# Nanobody design against a Sporosarcina DUF2524 protein

The target is a DUF2524 domain-containing protein from Sporosarcina.

Target sequence: MNTNAEGEIELLKEQLEKVKQQDRILEEIENRLHKMKDIATYATDHRLSAQERNQLNKQMQEHQAAIKSVENYLTK

Starting nanobody, numbered sequentially: QVQLVESGGGLVQAGDSLRLSCAASGLTLSNYVLGWFRQAPGREREFVASILPIGYTIYGTDSVKGRFAISRDNAKNTMYLQMNSLKPEDTAVYYCAAFGVNSDGNLEVYWGQGTQVTVSS

Predicted structure:
Amino acid sequence: MNTNAEGEIELLKEQLEKVKQQDRILEEIENRLHKMKDIATYATDHRLSAQERNQLNKQMQEHQAAIKSVENYLTK
Amino acid sequence: QVQLVESGGGLVQAGDSLRLSCAASGLTLSNYVLGWFRQAPGREREFVASILPIGYTIYGTDSVKGRFAISRDNAKNTMYLQMNSLKPEDTAVYYCAAFGVNSDGNLEVYWGQGTQVTVSS
Repeated sequence: MNTNAEGEIELLKEQLEKVKQQDRILEEIENRLHKMKDIATYATDHRLSAQERNQLNKQMQEHQAAIKSVENYLTK
Repeated sequence: QVQLVESGGGLVQAGDSLRLSCAASGLTLSNYVLGWFRQAPGREREFVASILPIGYTIYGTDSVKGRFAISRDNAKNTMYLQMNSLKPEDTAVYYCAAFGVNSDGNLEVYWGQGTQVTVSS
């Protein structure tokens, strides 16, 4: 049952899974970048209490760290 | 001391292209998320495009995506917005921004002064 056609189908399945994984990584990065831009605009448009600034600092750090953690899994 | 300065705006016709530039001084852009925003009279500021230090980009709406392209040139400490197929609804003041978290964990947000883009039909 293992033919050249079955080997080619399996290779294509592996490539499809790689593309799906890259799409999930890129979606995570995109979501985090949108949240970072929202934090930046919120901090510009509002007077922040010390508590609010600390919370936004932590959220921004978390988004930056999350992007950095998945960047290494991007192809090339 | 930190300054972002936009340039390249102006009056153009629908269908034309413009390239906006944002040059930084007092700040090295290479480690920041960079972005473009725009504001038309009587409207709230709108997100246009953003680019990560590694070059990944996002766009605010589908109508901008495909017509506009954000880029960065870290060697020149400058970012760009290439705007193609301009429409009257693109008329606004365009602002560049740089944002992120510094090594002390503190949020930083810097804005330019804005450049006017007017697209006549």

Every structure here is computed, and every binding verdict is a prediction, not a measurement.

Round 1. Versus the starting design, F99W with N106V is predicted to bind better. In CDR3, W99 keeps phenylalanine's contacts with target M36, K37 and A40, and its larger ring may cover them more fully. V106 gives up a hydrogen bond to target N57, and binder V33 loses target M36. Neither mutation is isolated, and the pair becomes the reference.

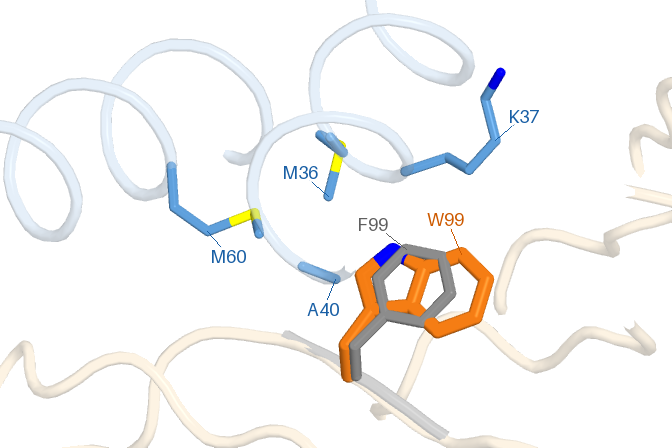
F99W beside target M36, K37, A40 and M60, with the old side chain gray, the new one orange and target residues blue. Only one of the repeated predictions is pictured each time, with dashes for its possible hydrogen bonds; only those that persist from model to model count as bonds in the text.

Round 2. If V33G, I58V and G100M go ahead, the reference is expected to be much the better binder. No reliable complex emerges. The first two trim side chains resting on target L33, while methionine may crowd CDR3 near target M60 and Q64.

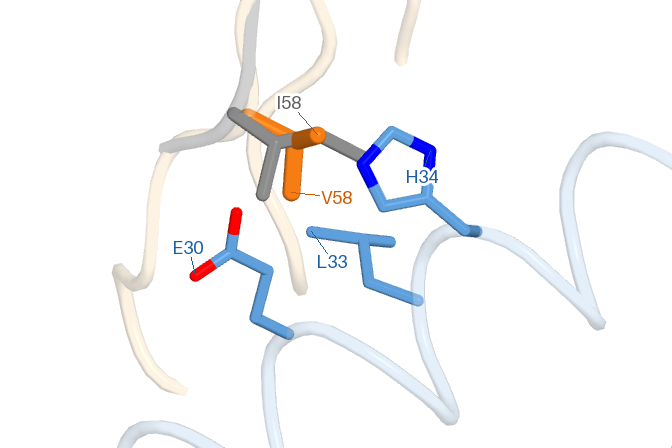
I58V overlaid on the reference pose, with target E30, L33 and H34.

Round 3. Introduce S50V and V106Q, and the prediction is a steep decline in binding, with placement uncertain. Binder S50 only grazes target L33, as V106 does target N57, so these contacts explain little.

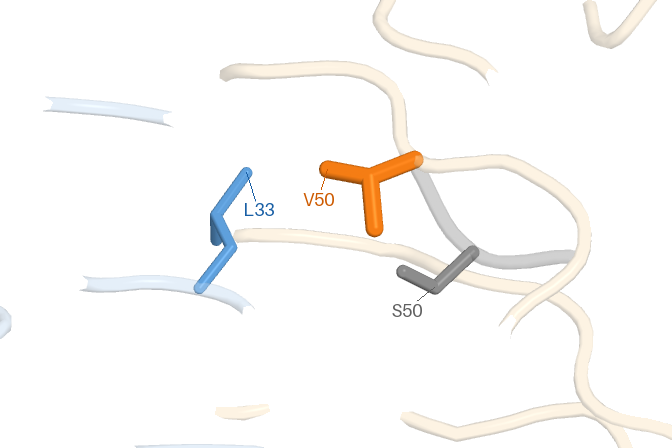
S50V beside target L33.

Round 4. Per the model, Y56R with V106N probably impairs recognition severely, leaving no dependable pose. In CDR2, Y56 lies against target L26, I29 and E30, a surface a flexible, charged arginine may cover poorly. V106N merely restores the starting residue, which makes Y56R the likelier cause.

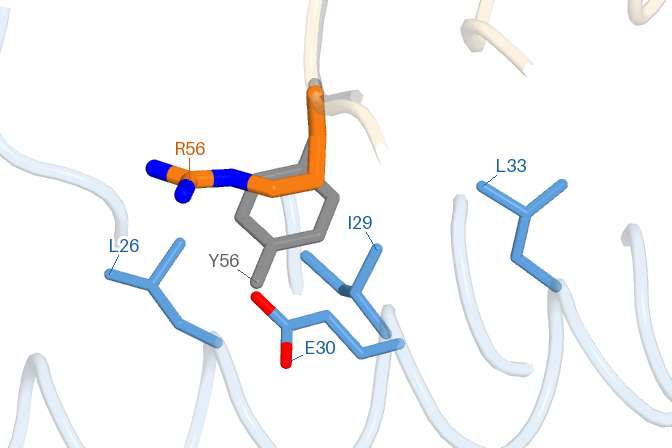
Y56R beside target L26, I29, E30 and L33.

Round 5. Versus the reference, I58R with V101I is predicted to bind far worse, and its pose is unresolved. Arginine brings length and charge where binder I58 meets target E30, L33 and H34. Isoleucine enlarges CDR3's V101, which sits against target M60 and Q61 and hydrogen-bonds to Q64 through its backbone. Either could spoil the fit.

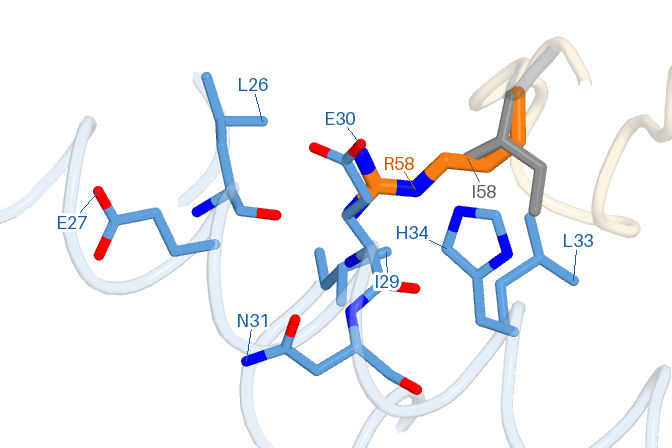
I58R overlaid on the reference pose, with nearby target residues including E30, L33 and H34.

Round 6. If Y56R, V101N and G105N go ahead, the reference should remain the far stronger predicted binder. The variant has no trustworthy placement. Besides losing the CDR2 tyrosine, it puts a polar amide by target M60 and adds a side chain near target N57 and Q61.

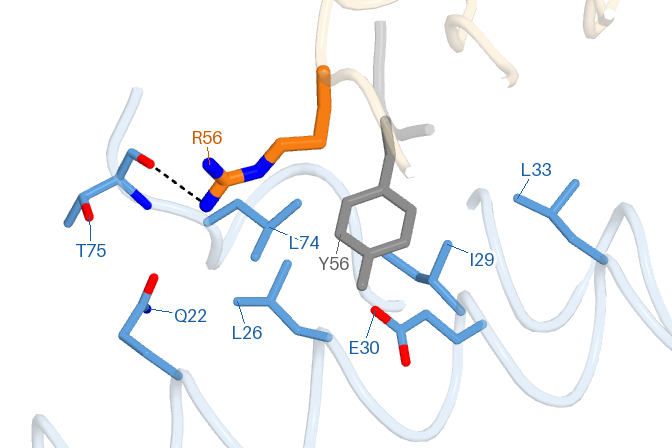
Y56R among target residues including L26, I29, E30 and L33.

Round 7. Introduce I58L, Y59F and L107H, and computed binding falls sharply, without a settled pose. The CDR2 changes near target H34 are conservative. In CDR3, histidine replaces a leucine nestled against target I39 and M60, plausibly a poor trade on so hydrophobic a patch.

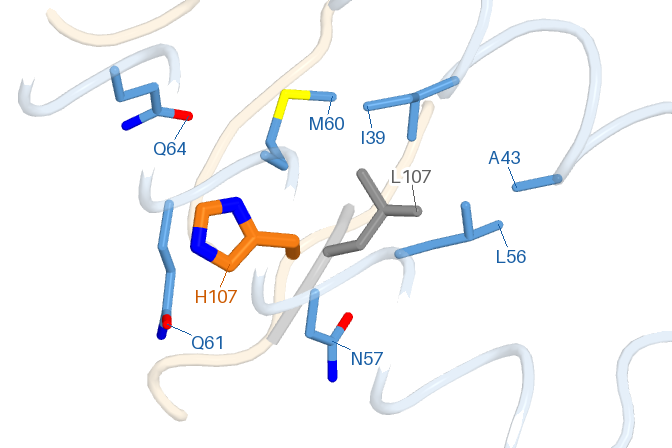
L107H overlaid on the reference pose, with target residues including I39, N57 and M60.

Round 8. Per the model, L52I with I58T probably enhances recognition. Both CDR2 positions make fewer contacts: I52 keeps target L33 but loses I67, and T58 keeps only target H34. However, binder Y56 gains a hydrogen bond to target E30 and packing on L33, and binder I54 reaches target L74. The loop may be settling more favorably. This becomes the reference.

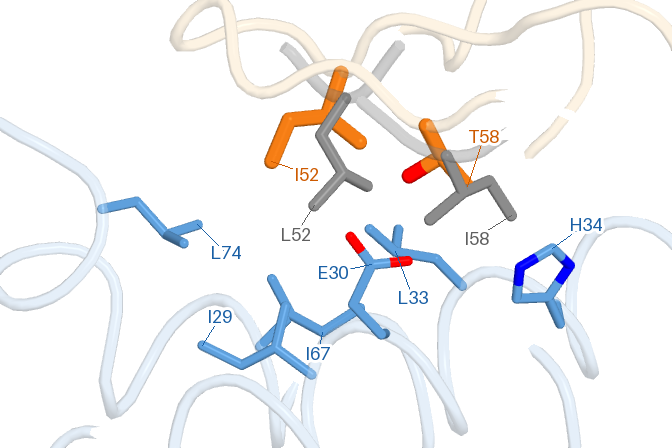
L52I and I58T among target I29, E30, L33, H34, I67 and L74.

Round 9. Versus the reference, I52Q with T58G is predicted to bind far worse, yielding no credible complex. Glutamine puts a polar group by target L33, and glycine removes the side chain touching target H34. Both could loosen CDR2's hold.

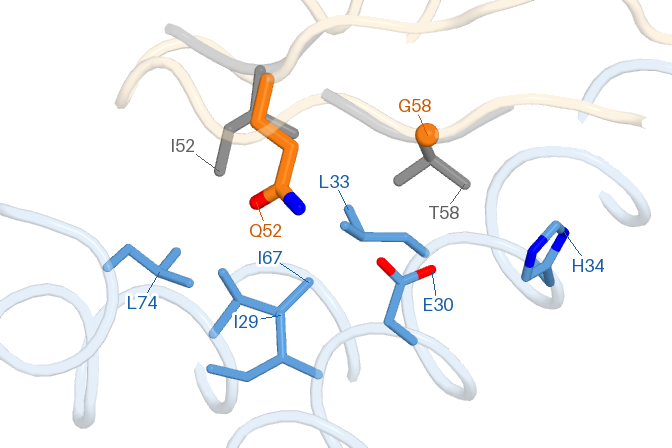
I52Q and T58G overlaid on the reference pose, with target residues including L33 and H34.

Round 10. If I54T and L107Q go ahead, the reference is expected to bind much better. The variant's position is uncertain. Binder I54 rests on target E71, L74 and T75, and binder L107 on target I39 and M60, so polar replacements may weaken two hydrophobic contacts at once.

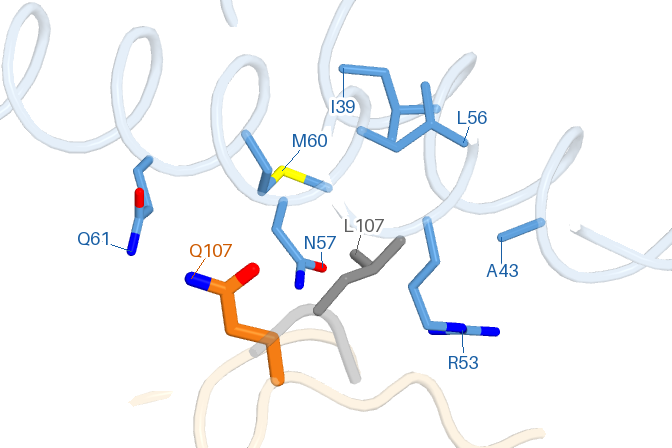
L107Q overlaid on the reference pose, with target residues including I39, N57 and M60.

Round 11. Introduce V33H and G105L, and the model gives a large decline in binding. H33 packs against target M36, and the backbone hydrogen bond at binder position 105 moves from target Q61 to N57. Despite some added packing, binder Y56 loses its hold on target E30, and binder I54 leaves target L74. Bulk in CDR1 may be displacing CDR2.

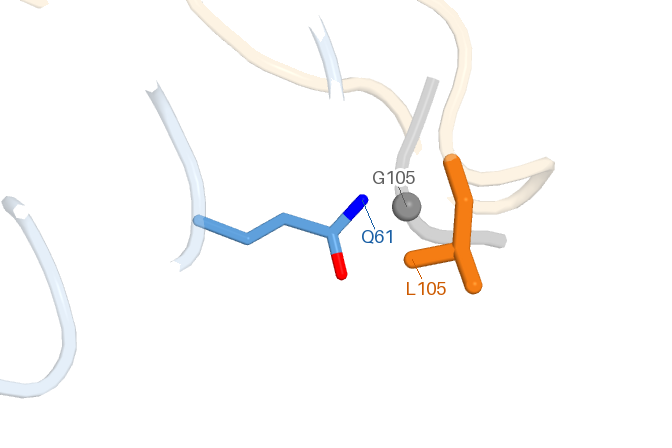
G105L beside target Q61.

Round 12. Per the model, L34M with Y56R probably impairs recognition. Binder position 34 has no consistent target contact either way. R56 touches only target L26, whereas tyrosine met target E30, L33 and L74 and hydrogen-bonded to E30. No salt bridge replaces that bond, and binder G105 also loses its bond to target Q61.

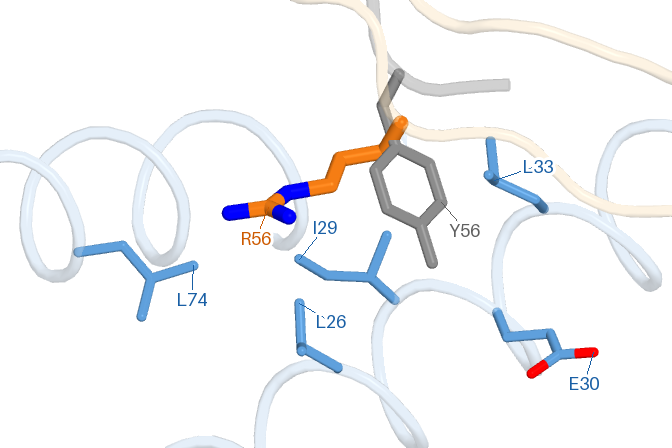
Y56R beside target L26, I29, E30, L33 and L74.

Round 13. Versus the reference, T57R with G100N is predicted to bind far worse, with no reliable pose. Binder T57 only brushes target E30, and G100 skims target M60 and Q64. Lost contacts hardly explain this, though CDR3 may need glycine's small size or flexibility.

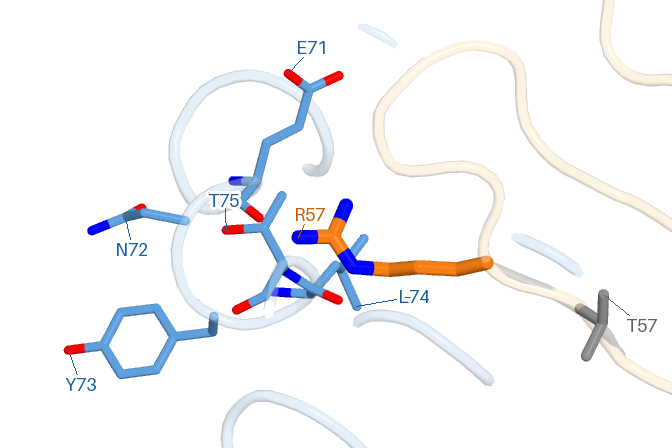
T57R overlaid on the reference pose, with target E71 through T75.

Round 14. If S30I, P53A and E108V go ahead, the reference is predicted to be outperformed. Binder positions 30 and 108 make no lasting target contact before or after. Replacing CDR2's proline frees a backbone NH, and A53 gains a backbone hydrogen bond to target E71. Binder I52 also reaches E71, and binder V33 packs on target L33 and M36, while contacts with target L74, and binder F47's with target H34, lapse. The new bond is a plausible but unisolated cause. All three carry forward.

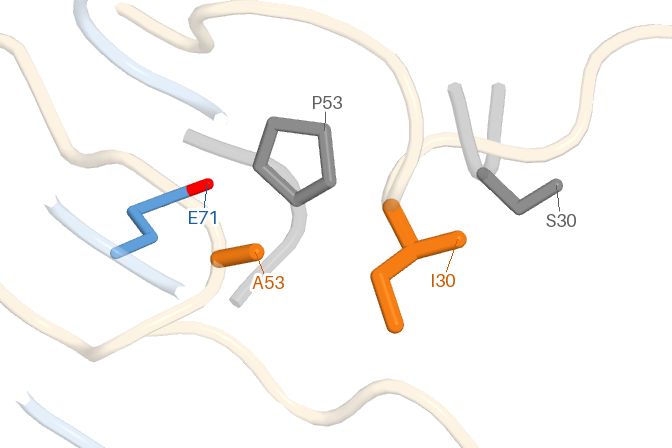
P53A and S30I, shown with target E71.

Round 15. Introduce G105R and L107R, and predicted binding drops steeply, with the complex unresolved. Binder G105 makes backbone hydrogen bonds to target N57 and Q61, while L107 lies against target L56, N57 and M60. Two long, charged side chains probably fit this partly hydrophobic site badly.

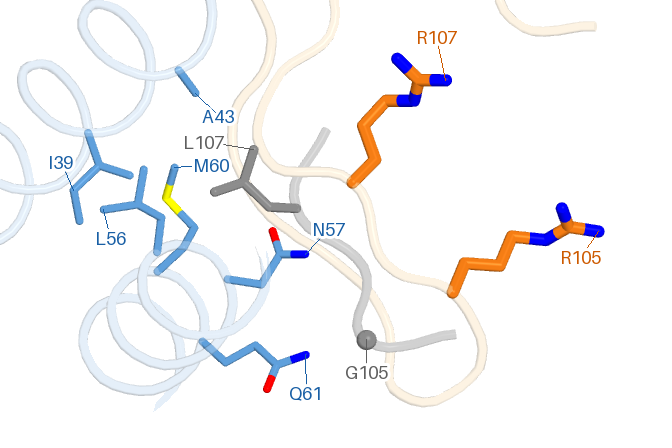
L107R and G105R beside target I39, A43, L56, N57, M60 and Q61.

Round 16. Per the model, N31D with T58I probably leaves recognition intact. In CDR1, D31 barely reaches target Q64 and K68. I58 adds target H34 to threonine's current contacts with E30 and L33, while binder V101 stops packing on target Q64. The reference stays.

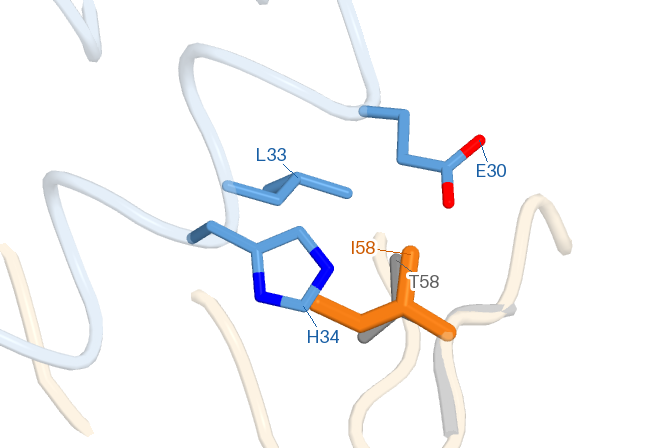
T58I beside target E30, L33 and H34.

Round 17. Versus the reference, T58I with G105I is predicted to bind about equally well. I58 again adds target H34. I105 keeps the backbone bond to target N57 and trades the one to Q61 for packing, so glycine appears dispensable here. Elsewhere, packing on target I67 and M60 is gained and some on Q64 is lost. The reference stays.

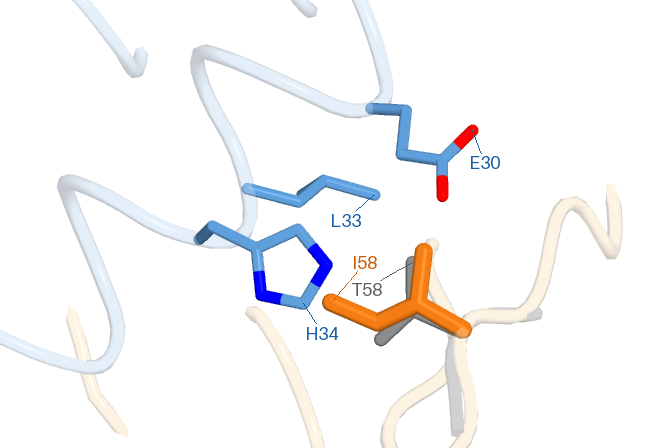
T58I with target E30, L33 and H34.

Round 18. If N31L, G100P and V106Q go ahead, the reference is expected to be by far the better binder. No convincing pose remains. The replaced residues only graze target Q64, M60 and N57, so contacts offer little explanation, although proline could distort CDR3.

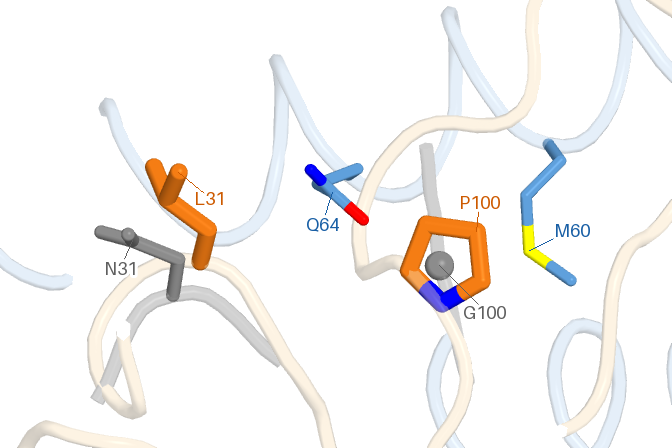
G100P and N31L overlaid on the reference pose, with target M60 and Q64.

The best design comes from round 14 and carries S30I, L52I, P53A, I58T, F99W, N106V and E108V. It is predicted to bind far better than the start, through a confidently modelled interface.

Final sequence: QVQLVESGGGLVQAGDSLRLSCAASGLTLINYVLGWFRQAPGREREFVASIIAIGYTTYGTDSVKGRFAISRDNAKNTMYLQMNSLKPEDTAVYYCAAWGVNSDGVLVVYWGQGTQVTVSS

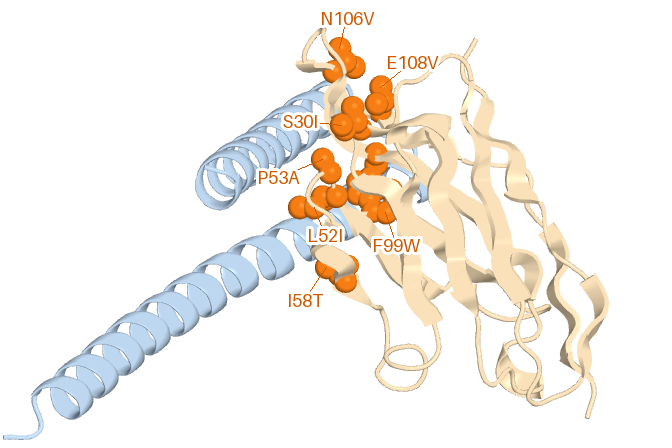
The final complex, target pale blue and binder pale orange, with side chains that differ from the start as orange spheres.

The predictions favor hydrophobic cover of the target's helices, supported by hydrogen bonds. In CDR2, they favor tyrosine at 56 against target L26, I29, E30 and L33, aliphatic side chains at 52 and 54, and backbone at 53 and 54 free to bond with target E71. Position 58 accepts threonine or isoleucine. CDR1's compact V33 covers target L33 and M36.

In CDR3, they favor a large aromatic at 99 over target M36, K37 and A40, with V101 and L107 against target M60, and backbone bonds to target N57, Q61 and Q64. The unmutated framework contributes too: binder F37 and F47 meet target K37, R45 forms a salt bridge with target D45, and W111 bonds to target T44.

The predictions disfavor arginine at binder position 56, polar or charged replacements at 101 and 107, and replacing G100. Each was tried only alongside other mutations, so these cautions are inferences.